Mutations in a nanobody against a YCII-related domain-containing protein

The target was a YCII-related domain-containing protein, with the sequence: MAQYLLSVWHDEDYSNAFETTPPEVIERLHAQVGALNADMEKKGAWVFGGGLVPASSATVVRPGTDGDVSITDGPYAEAKEMMGGFWVIEAPDLDSALEWTRRAALACEGAVELRPFQDG

The starting nanobody, numbered sequentially like the target, was: QVQLVESGGGLVQPGGSLRLSCAASGSISSLFLIGWYRQAPGEQRESVASMVFGETEYYADSVKGRFTISRDNAKNTVALQMNSLKPEDTAVYYCHALSMFSRGDGSYWGQGTQVTVSS

Modelled complex:
């Protein structure tokens, strides 16, 4: 069994699009993701997960000289897409993890990146 | 787990105002949705007002222009300012929150607070 990161990515316009998203769409997305989470747990795939606050709330800390740091508000880079949430799952192989990822993308109605963890 | 506790309910005359508050045990800025539902006797629970990602506000048509949802991140609370109250607003009001990436269904409810609008 190996572990995989499934990360949900939004463009900047997606973060603002919730301003116009009807409540029934919000509840549908929550129900779809909730059903997926329950199935992950039932089948022993769930390890951990979390939703992230908007990237505008991020802070970047960089090493400076003599033990000092610099602190910058905002996300790490000016990217068009930002991570909004993630799962850590356990699956027997990449094909199984990809099937979870397909379901996650459909449930979120958005892009999901699959990345294996560094493990032995 | 998120625990939600409502306060601010009571008895008020038609045309009056009340302010409900909901205190959360976890950060409200990390919730997918937090908001207010209400249930009158013999009726199904209905959405009143909500915030998505703590920013986007949604209101039921029956309360638009009269009710305002707001948050105070320093106090970790969400409030519902209810103005121009009508007898039809009489109900138990519940704080409700949704978490997207959690074990279980990620749906949390407070105990409710009674609002009664009568002359």
């Amino acid at each position: 069994m190996a572990q995989y990161l499934l990360s949900v990515w939004h463009d900047e316009d997606y973060s603002n699009a919730f301003e116009t998203t009807p409540p029934e769409v919000i509840e549908r997305l929550h129900a779809q993701v909730g059903a997926l989470n329950a199935d992950m747990e039932k089948k022993g795939a769930w390890v951990f997960g979390g939703g992230l606050v908007p990237a505008s709330s991020a802070t970047v800390v960089r090493p400076g000289t003599d033990g000092d740091v610099s602190i910058t508000d905002g996300p790490y880079a000016e990217a068009k897409e930002m991570m909004g949430g993630f799962w850590v799952i356990e699956a027997p192989d990449l094909d199984s993890a990809l099937e979870w990822t397909r379901r996650a993308a459909l449930a979120c109605e958005g892009a999901v990146e699959l990345r294996p963890f560094q493990d032995g | 787990q998120v625990q939600l506790v409502e306060s601010g309910g009571g008895l008020v005359q038609p045309g009056g105002s009340l302010r409900l508050s909901c205190a959360a045990s976890g950060s409200i800025s990390s919730l997918f949705l937090i908001g207010w539902y209400r249930q009158a006797p013999g009726e199904q629970r209905e959405s009143v007002a909500s915030m998505v990602f703590g920013e986007t506000e949604y209101y039921a048509d029956s309360v638009k222009g009269r009710f305002t949802i707001s948050r105070d991140n320093a106090k970790n609370t969400v409030a519902l300012q209810m103005n121009s109250l009508k007898p039809e607003d009489t109900a138990v009001y519940y704080c409700h929150a949704l978490s997207m990436f959690s074990r279980g269904d990620g749906s949390y409810w407070g105990q409710g607070t009674q609002v009664t609008v009568s002359s």

All structures and binding outcomes below were predicted computationally, and none was measured.

Tyr58→Val/Leu98→His probably left the binder holding the target far less tightly than the starting template, according to the prediction. Binder Tyr58 in CDR2 had rested against target Pro22 and Pro23, and Leu98 in CDR3 against target His30. The design could not be placed reliably, and disturbing either nonpolar contact may have contributed.

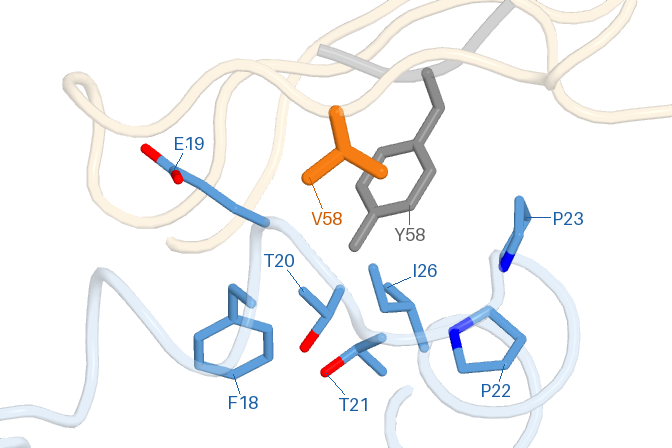
Tyr58→Val near target Pro22 and Pro23, with the old side chain gray, the new one orange and target residues blue. These views use one predicted model apiece and draw its polar contacts as dashes; the discussion ignores those that don't recur across predictions.

For Thr56→Leu/Leu98→Ser, the predicted result was a loss in affinity. Binder Thr56 in CDR2 had contacted target Phe18 and Glu19. No dependable pose emerged, but leucine may have crowded that site, or serine may have been too small to cover target His30.

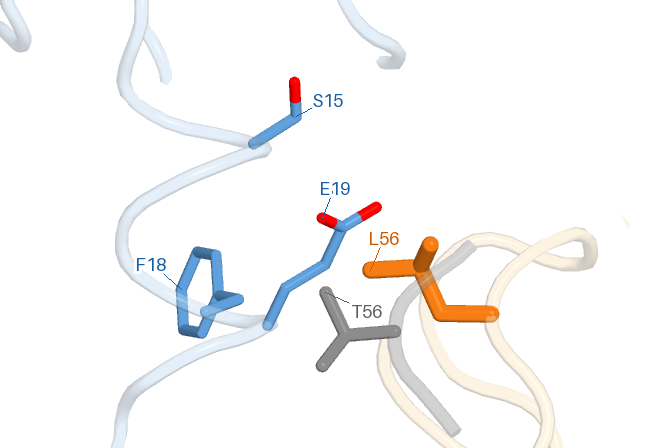
Thr56→Leu beside target Ser15, Phe18 and Glu19.

Following Phe101→Leu/Arg103→Asp, the complex showed essentially unchanged predicted binding, and the template was retained. In CDR3, Phe101 had lain on the target's strands, including Val8, Gly49 to Gly51 and Trp87. The pose shifted, and leucine instead met target His30, Val33 and Gly34. Aspartate lost the arginine's salt bridge to target Glu41 and its contact with Trp46. The contacts did not clearly explain this tolerance.

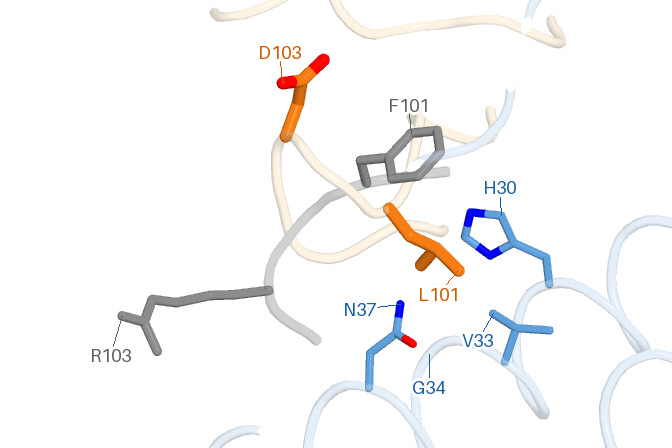
Phe101→Leu/Arg103→Asp near target His30, Val33 and Gly34, with the old binder overlaid on the new pose.

The binder bearing Thr56→Ser/Phe101→Leu was predicted to bind better than the template and replaced it. Ser56 only grazed target Ser15, Phe18 and Glu19, while Leu101 again met target His30 and Val33. Binder Met100 lost its contacts, but framework Tyr37 gained packing on target Pro23 and Glu24 and a hydrogen bond to the latter's backbone. Since the previous design also carried Leu101, the difference presumably lay in gaining Ser56 or keeping Arg103.

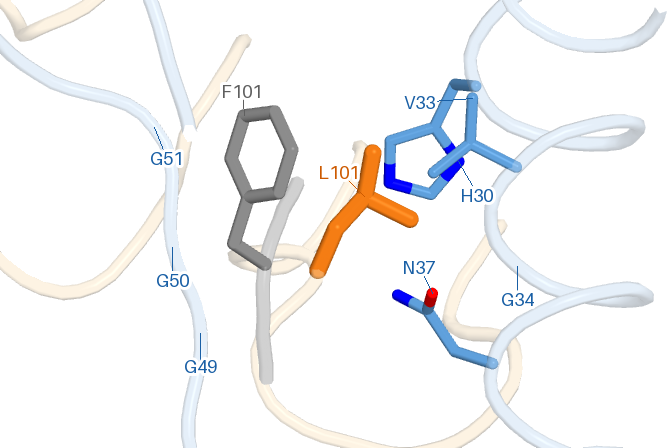
Phe101→Leu among target His30, Val33 and Gly49 to Gly51.

Leu33→Phe/Ser107→Arg probably left modelled binding about as tight as before, and was not kept. In CDR1, the larger ring added target Pro23 to an existing contact with Ile26, while Arg107 merely brushed target His30 and Ala31. Contacts lost by binder Phe32 and Tyr37 may have offset any gain.

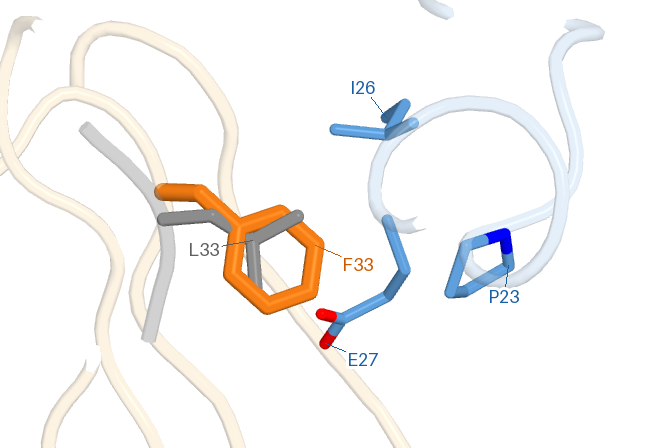
Leu33→Phe beside target Pro23, Ile26 and Glu27.

The prediction for Phe32→Thr/Leu98→Trp was a large loss in affinity. In the template, Phe32 covered target Phe18 and Ile26, and Leu98 fitted against target Ile26, Glu27 and His30. Lost aromatic packing and excess bulk were both plausible causes, but the pose was too uncertain to tell.

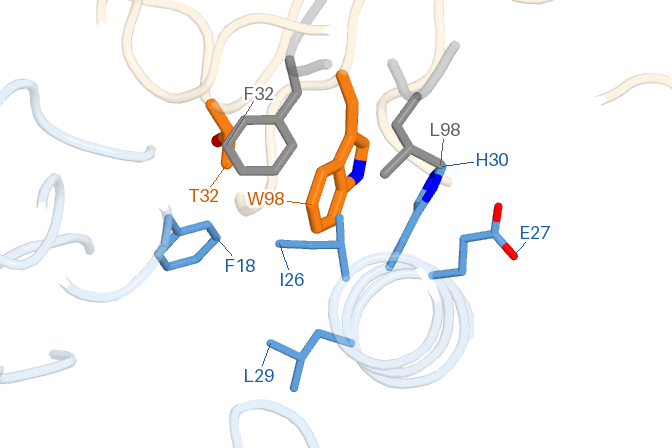
Phe32→Thr/Leu98→Trp near target Phe18, Ile26 and His30.

After Phe32→Ile/Leu33→Val, the complex showed impaired predicted binding. Val33 still touched target Ile26, but Ile32 lost target Phe18 and scarcely reached Ile26. Both residues remained hydrophobic, suggesting that this patch also required size.

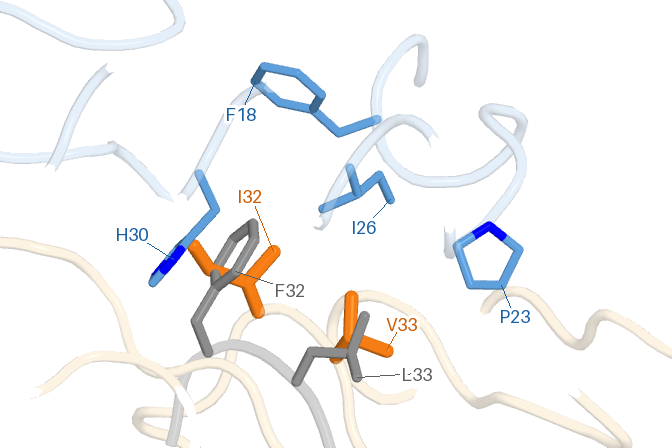
Phe32→Ile/Leu33→Val near target Phe18, Pro23 and Ile26.

The binder carrying Tyr58→Glu/Ser102→Lys was predicted to bind far worse than the template. Tyr58 had lain along target Thr20 to Pro23, whereas Ser102 had only skimmed target Gly49. No reliable pose was found, although a carboxylate would be expected to suit the prolines poorly.

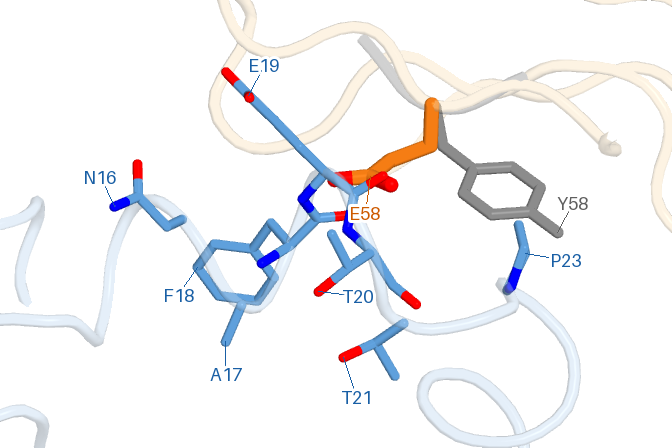
Tyr58→Glu near target Thr20, Thr21 and Pro23, overlaid on the earlier design's pose.

Phe53→Trp/Tyr58→Thr probably left the binder attached much less tightly, as modelled. Binder Phe53 had contacted target Phe18 and Val53, and the new contacts could not be assigned. Tryptophan may have been too large there, and threonine too short to replace the tyrosine ring.

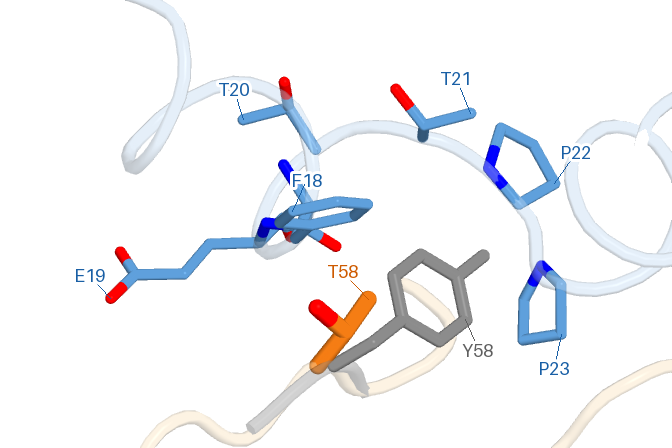
Tyr58→Thr near target Thr20 to Pro23, overlaid on the earlier design's pose.

For Ser50→Gly/Tyr58→Lys, the computed result was a large drop in affinity, with no well-defined pose. Binder Ser50 had made only marginal contact with target Pro23. Losing the tyrosine's broader packing seemed the likelier cause, though glycine could also have loosened CDR2.

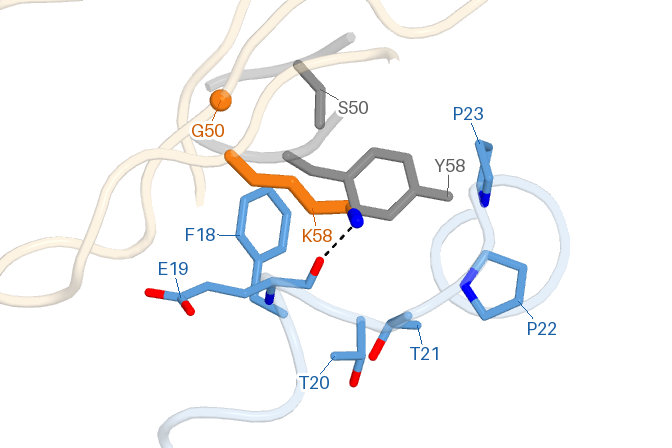
Ser50→Gly/Tyr58→Lys near target Thr20 to Pro23.

Following Leu33→Ile/Tyr58→Phe, predicted binding was severely impaired, and the binder's placement was uncertain. Both mutations were conservative, yet the tyrosine hydroxyl may have mattered, or the β-branched isoleucine may have fitted poorly against target Ile26. The template's contacts did not explain so large a loss.

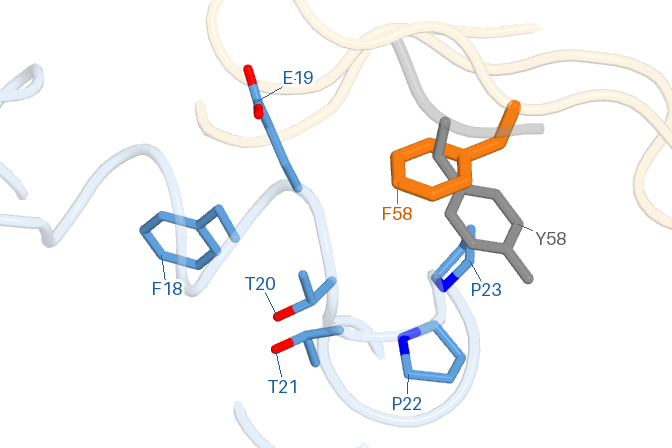
Tyr58→Phe beside target Thr20 to Pro23.

The binder bearing Leu33→Phe/Leu101→Phe was predicted to hold the target better and became the template. The pose shifted, returning Phe101 to target Val8, Gly50, Gly51, Gly85 and Trp87, where the glycines presumably left room for a flat ring. Phe33 spanned target Pro23 and Ile26, and binder Met100 regained target His30 and Val33, although Tyr37 lost contacts. Phe33 had brought no gain alongside Arg107, so its value may have depended on context.

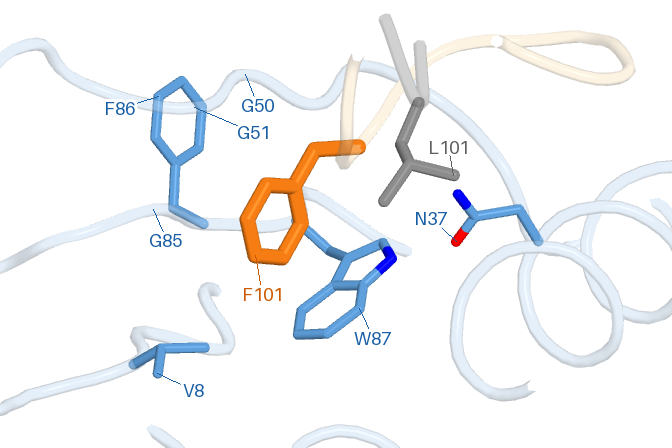
Leu101→Phe among target Val8, Gly50, Gly51 and Trp87.

Phe32→Leu/Phe53→Gly probably loosened binding in the modelled complex. Leu32 kept target Ile26 but lost Phe18, and Gly53 gave up both target Phe18 and Pro54. The loss of both rings from around target Phe18 offered a likely explanation.

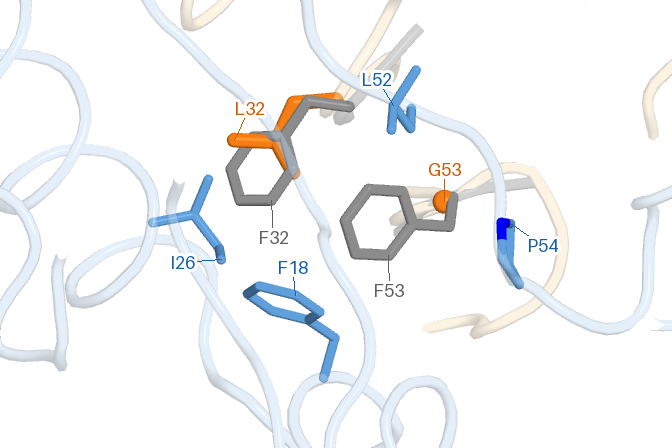
Phe32→Leu/Phe53→Gly near target Phe18, Ile26 and Pro54.

The prediction for Phe53→Met/Ser99→Glu was a gain in affinity, and both mutations were carried forward. Met53 retained target Pro54 but not Phe18, and Glu99 preserved a backbone hydrogen bond to target His30. Elsewhere, binder Phe101 added target Phe86. These modest changes did not clearly account for the gain.

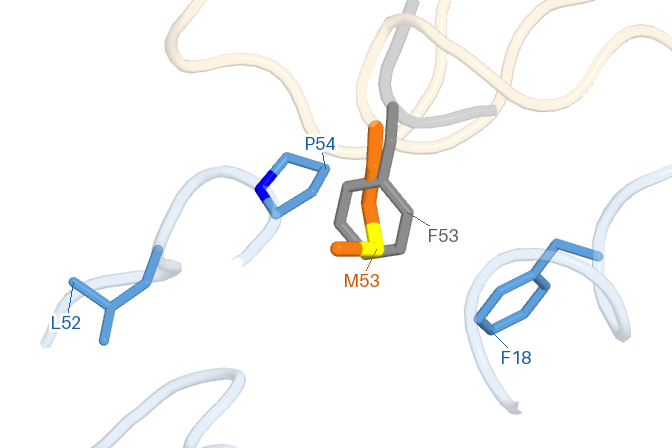
Phe53→Met beside target Phe18, Leu52 and Pro54.

After Val52→Thr/Met53→Leu, the complex showed weaker predicted binding. Leu53 maintained the contact with target Pro54, but Thr52 touched only target Phe18, where valine had also reached Ile26. A hydroxyl was probably ill suited to this hydrophobic patch, though its effect was not isolated.

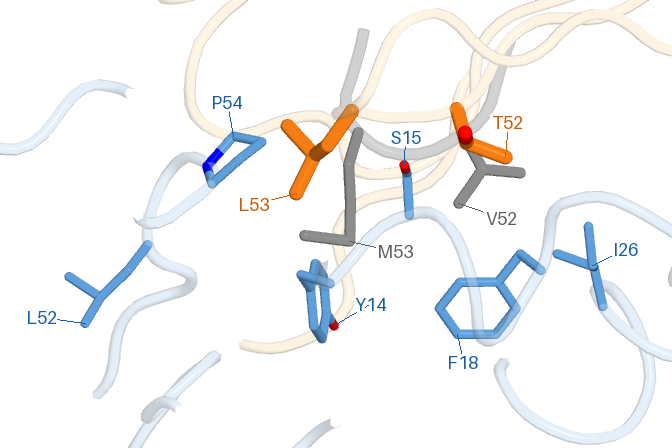
Val52→Thr/Met53→Leu near target Phe18, Ile26 and Pro54.

The binder carrying Met100→Gln/Gly106→Tyr was predicted to bind worse than the template. Met100 had packed against target Leu29, His30 and Val33, with a backbone hydrogen bond to Asn37, whereas the polar glutamine made no lasting contact. Tyr106 lost the glycine's backbone hydrogen bond to target His30. Either mutation could have disrupted the fit to this helix.

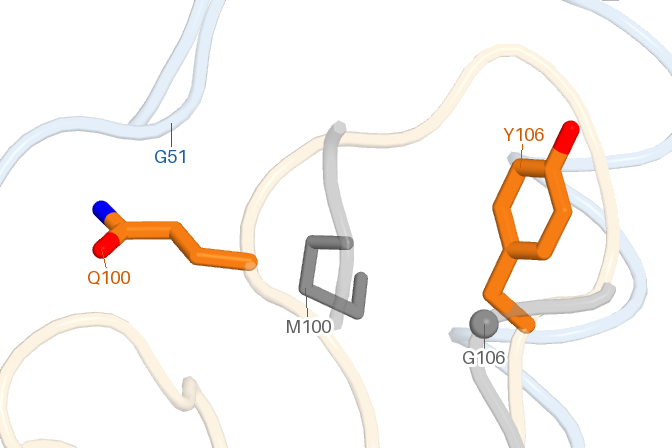
Met100→Gln/Gly106→Tyr with target Gly51, the old binder overlaid on the new pose.

Arg103→Ile/Asp105→Ser probably tightened binding, as computed, and this design became the template. Ile103 packed against target Glu41 and Trp46 without the salt bridge, suggesting that nonpolar contact sufficed there. Ser105 kept the backbone hydrogen bond to target His30, and binder Ser102 gained one to target Asn37.

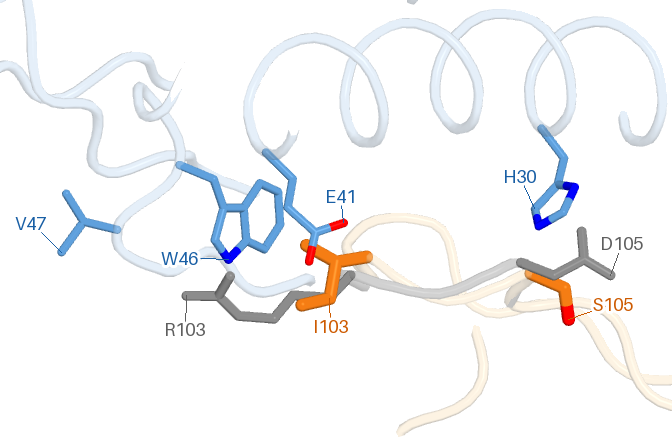
Arg103→Ile/Asp105→Ser near target His30, Glu41 and Trp46.

For Ser102→Thr/Ser107→Arg, the predicted result was a loss in affinity. Thr102 exchanged the hydrogen bond to target Asn37 for one to the backbone of target Gly49. Arg107 formed a salt bridge with target Glu27, but binder Tyr37 lost its hydrogen bond to that residue, and binder Val52 and Met100 lost some packing. The new polar contacts apparently did not repay those losses.

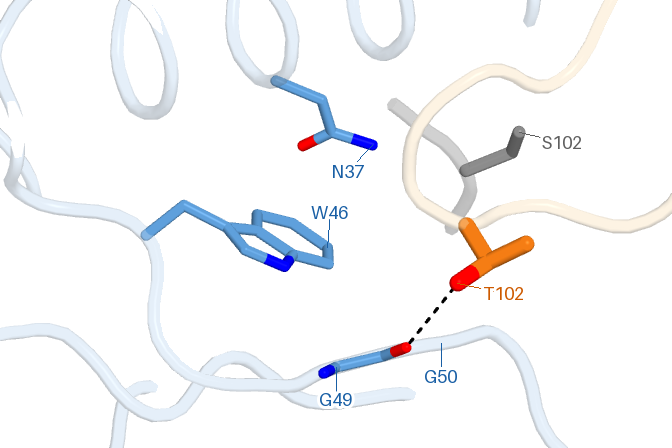
Ser102→Thr near target Asn37, Trp46 and Gly49.

The best design combined Leu33→Phe/Phe53→Met/Thr56→Ser/Ser99→Glu/Arg103→Ile/Asp105→Ser. Its interface was modelled with confidence, and it was predicted to bind far better than the starting nanobody.

Its sequence was: QVQLVESGGGLVQPGGSLRLSCAASGSISSLFFIGWYRQAPGEQRESVASMVMGESEYYADSVKGRFTISRDNAKNTVALQMNSLKPEDTAVYYCHALEMFSIGSGSYWGQGTQVTVSS

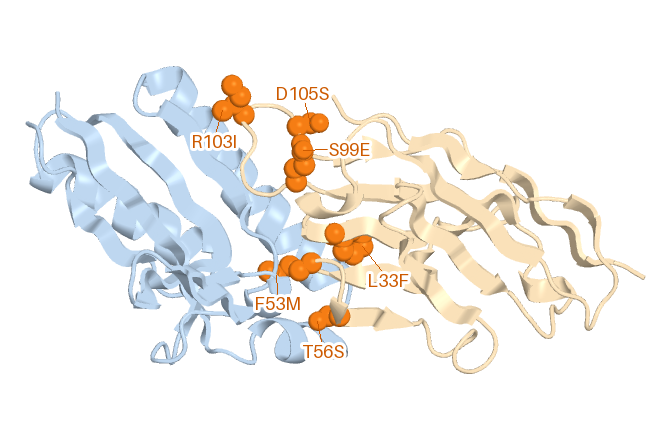
The whole final complex, with the target pale blue, the binder pale orange and side chains that differ from the start as orange spheres.

Overall, the predictions favored hydrophobic cover over target Phe18, Pro22, Pro23 and Ile26, supplied by binder Phe32, Phe33, Val52 and Tyr58, with Met53 against target Pro54 and a small serine at binder position 56. On the target helix, they favored binder Leu98 and Met100 against His30, CDR3 backbone hydrogen bonds to His30 and Asn37, and hydrogen bonds from binder Tyr37 and His96 to target Glu27. Binder Phe101 suited the target's glycine-rich strands, although leucine was accommodated on the helix instead, and binder position 103 packed against target Glu41 and Trp46 without needing a charge.

The predictions disfavored every design that replaced binder Tyr58, even with phenylalanine, and every one that replaced Phe32 or Leu98. Designs with polar residues at binder positions 52 or 100, glycine at 53 or tyrosine at 106 also fared worse, and an added salt bridge was no assurance of a gain. Because the mutations came in pairs, these preferences for individual positions remained inferences.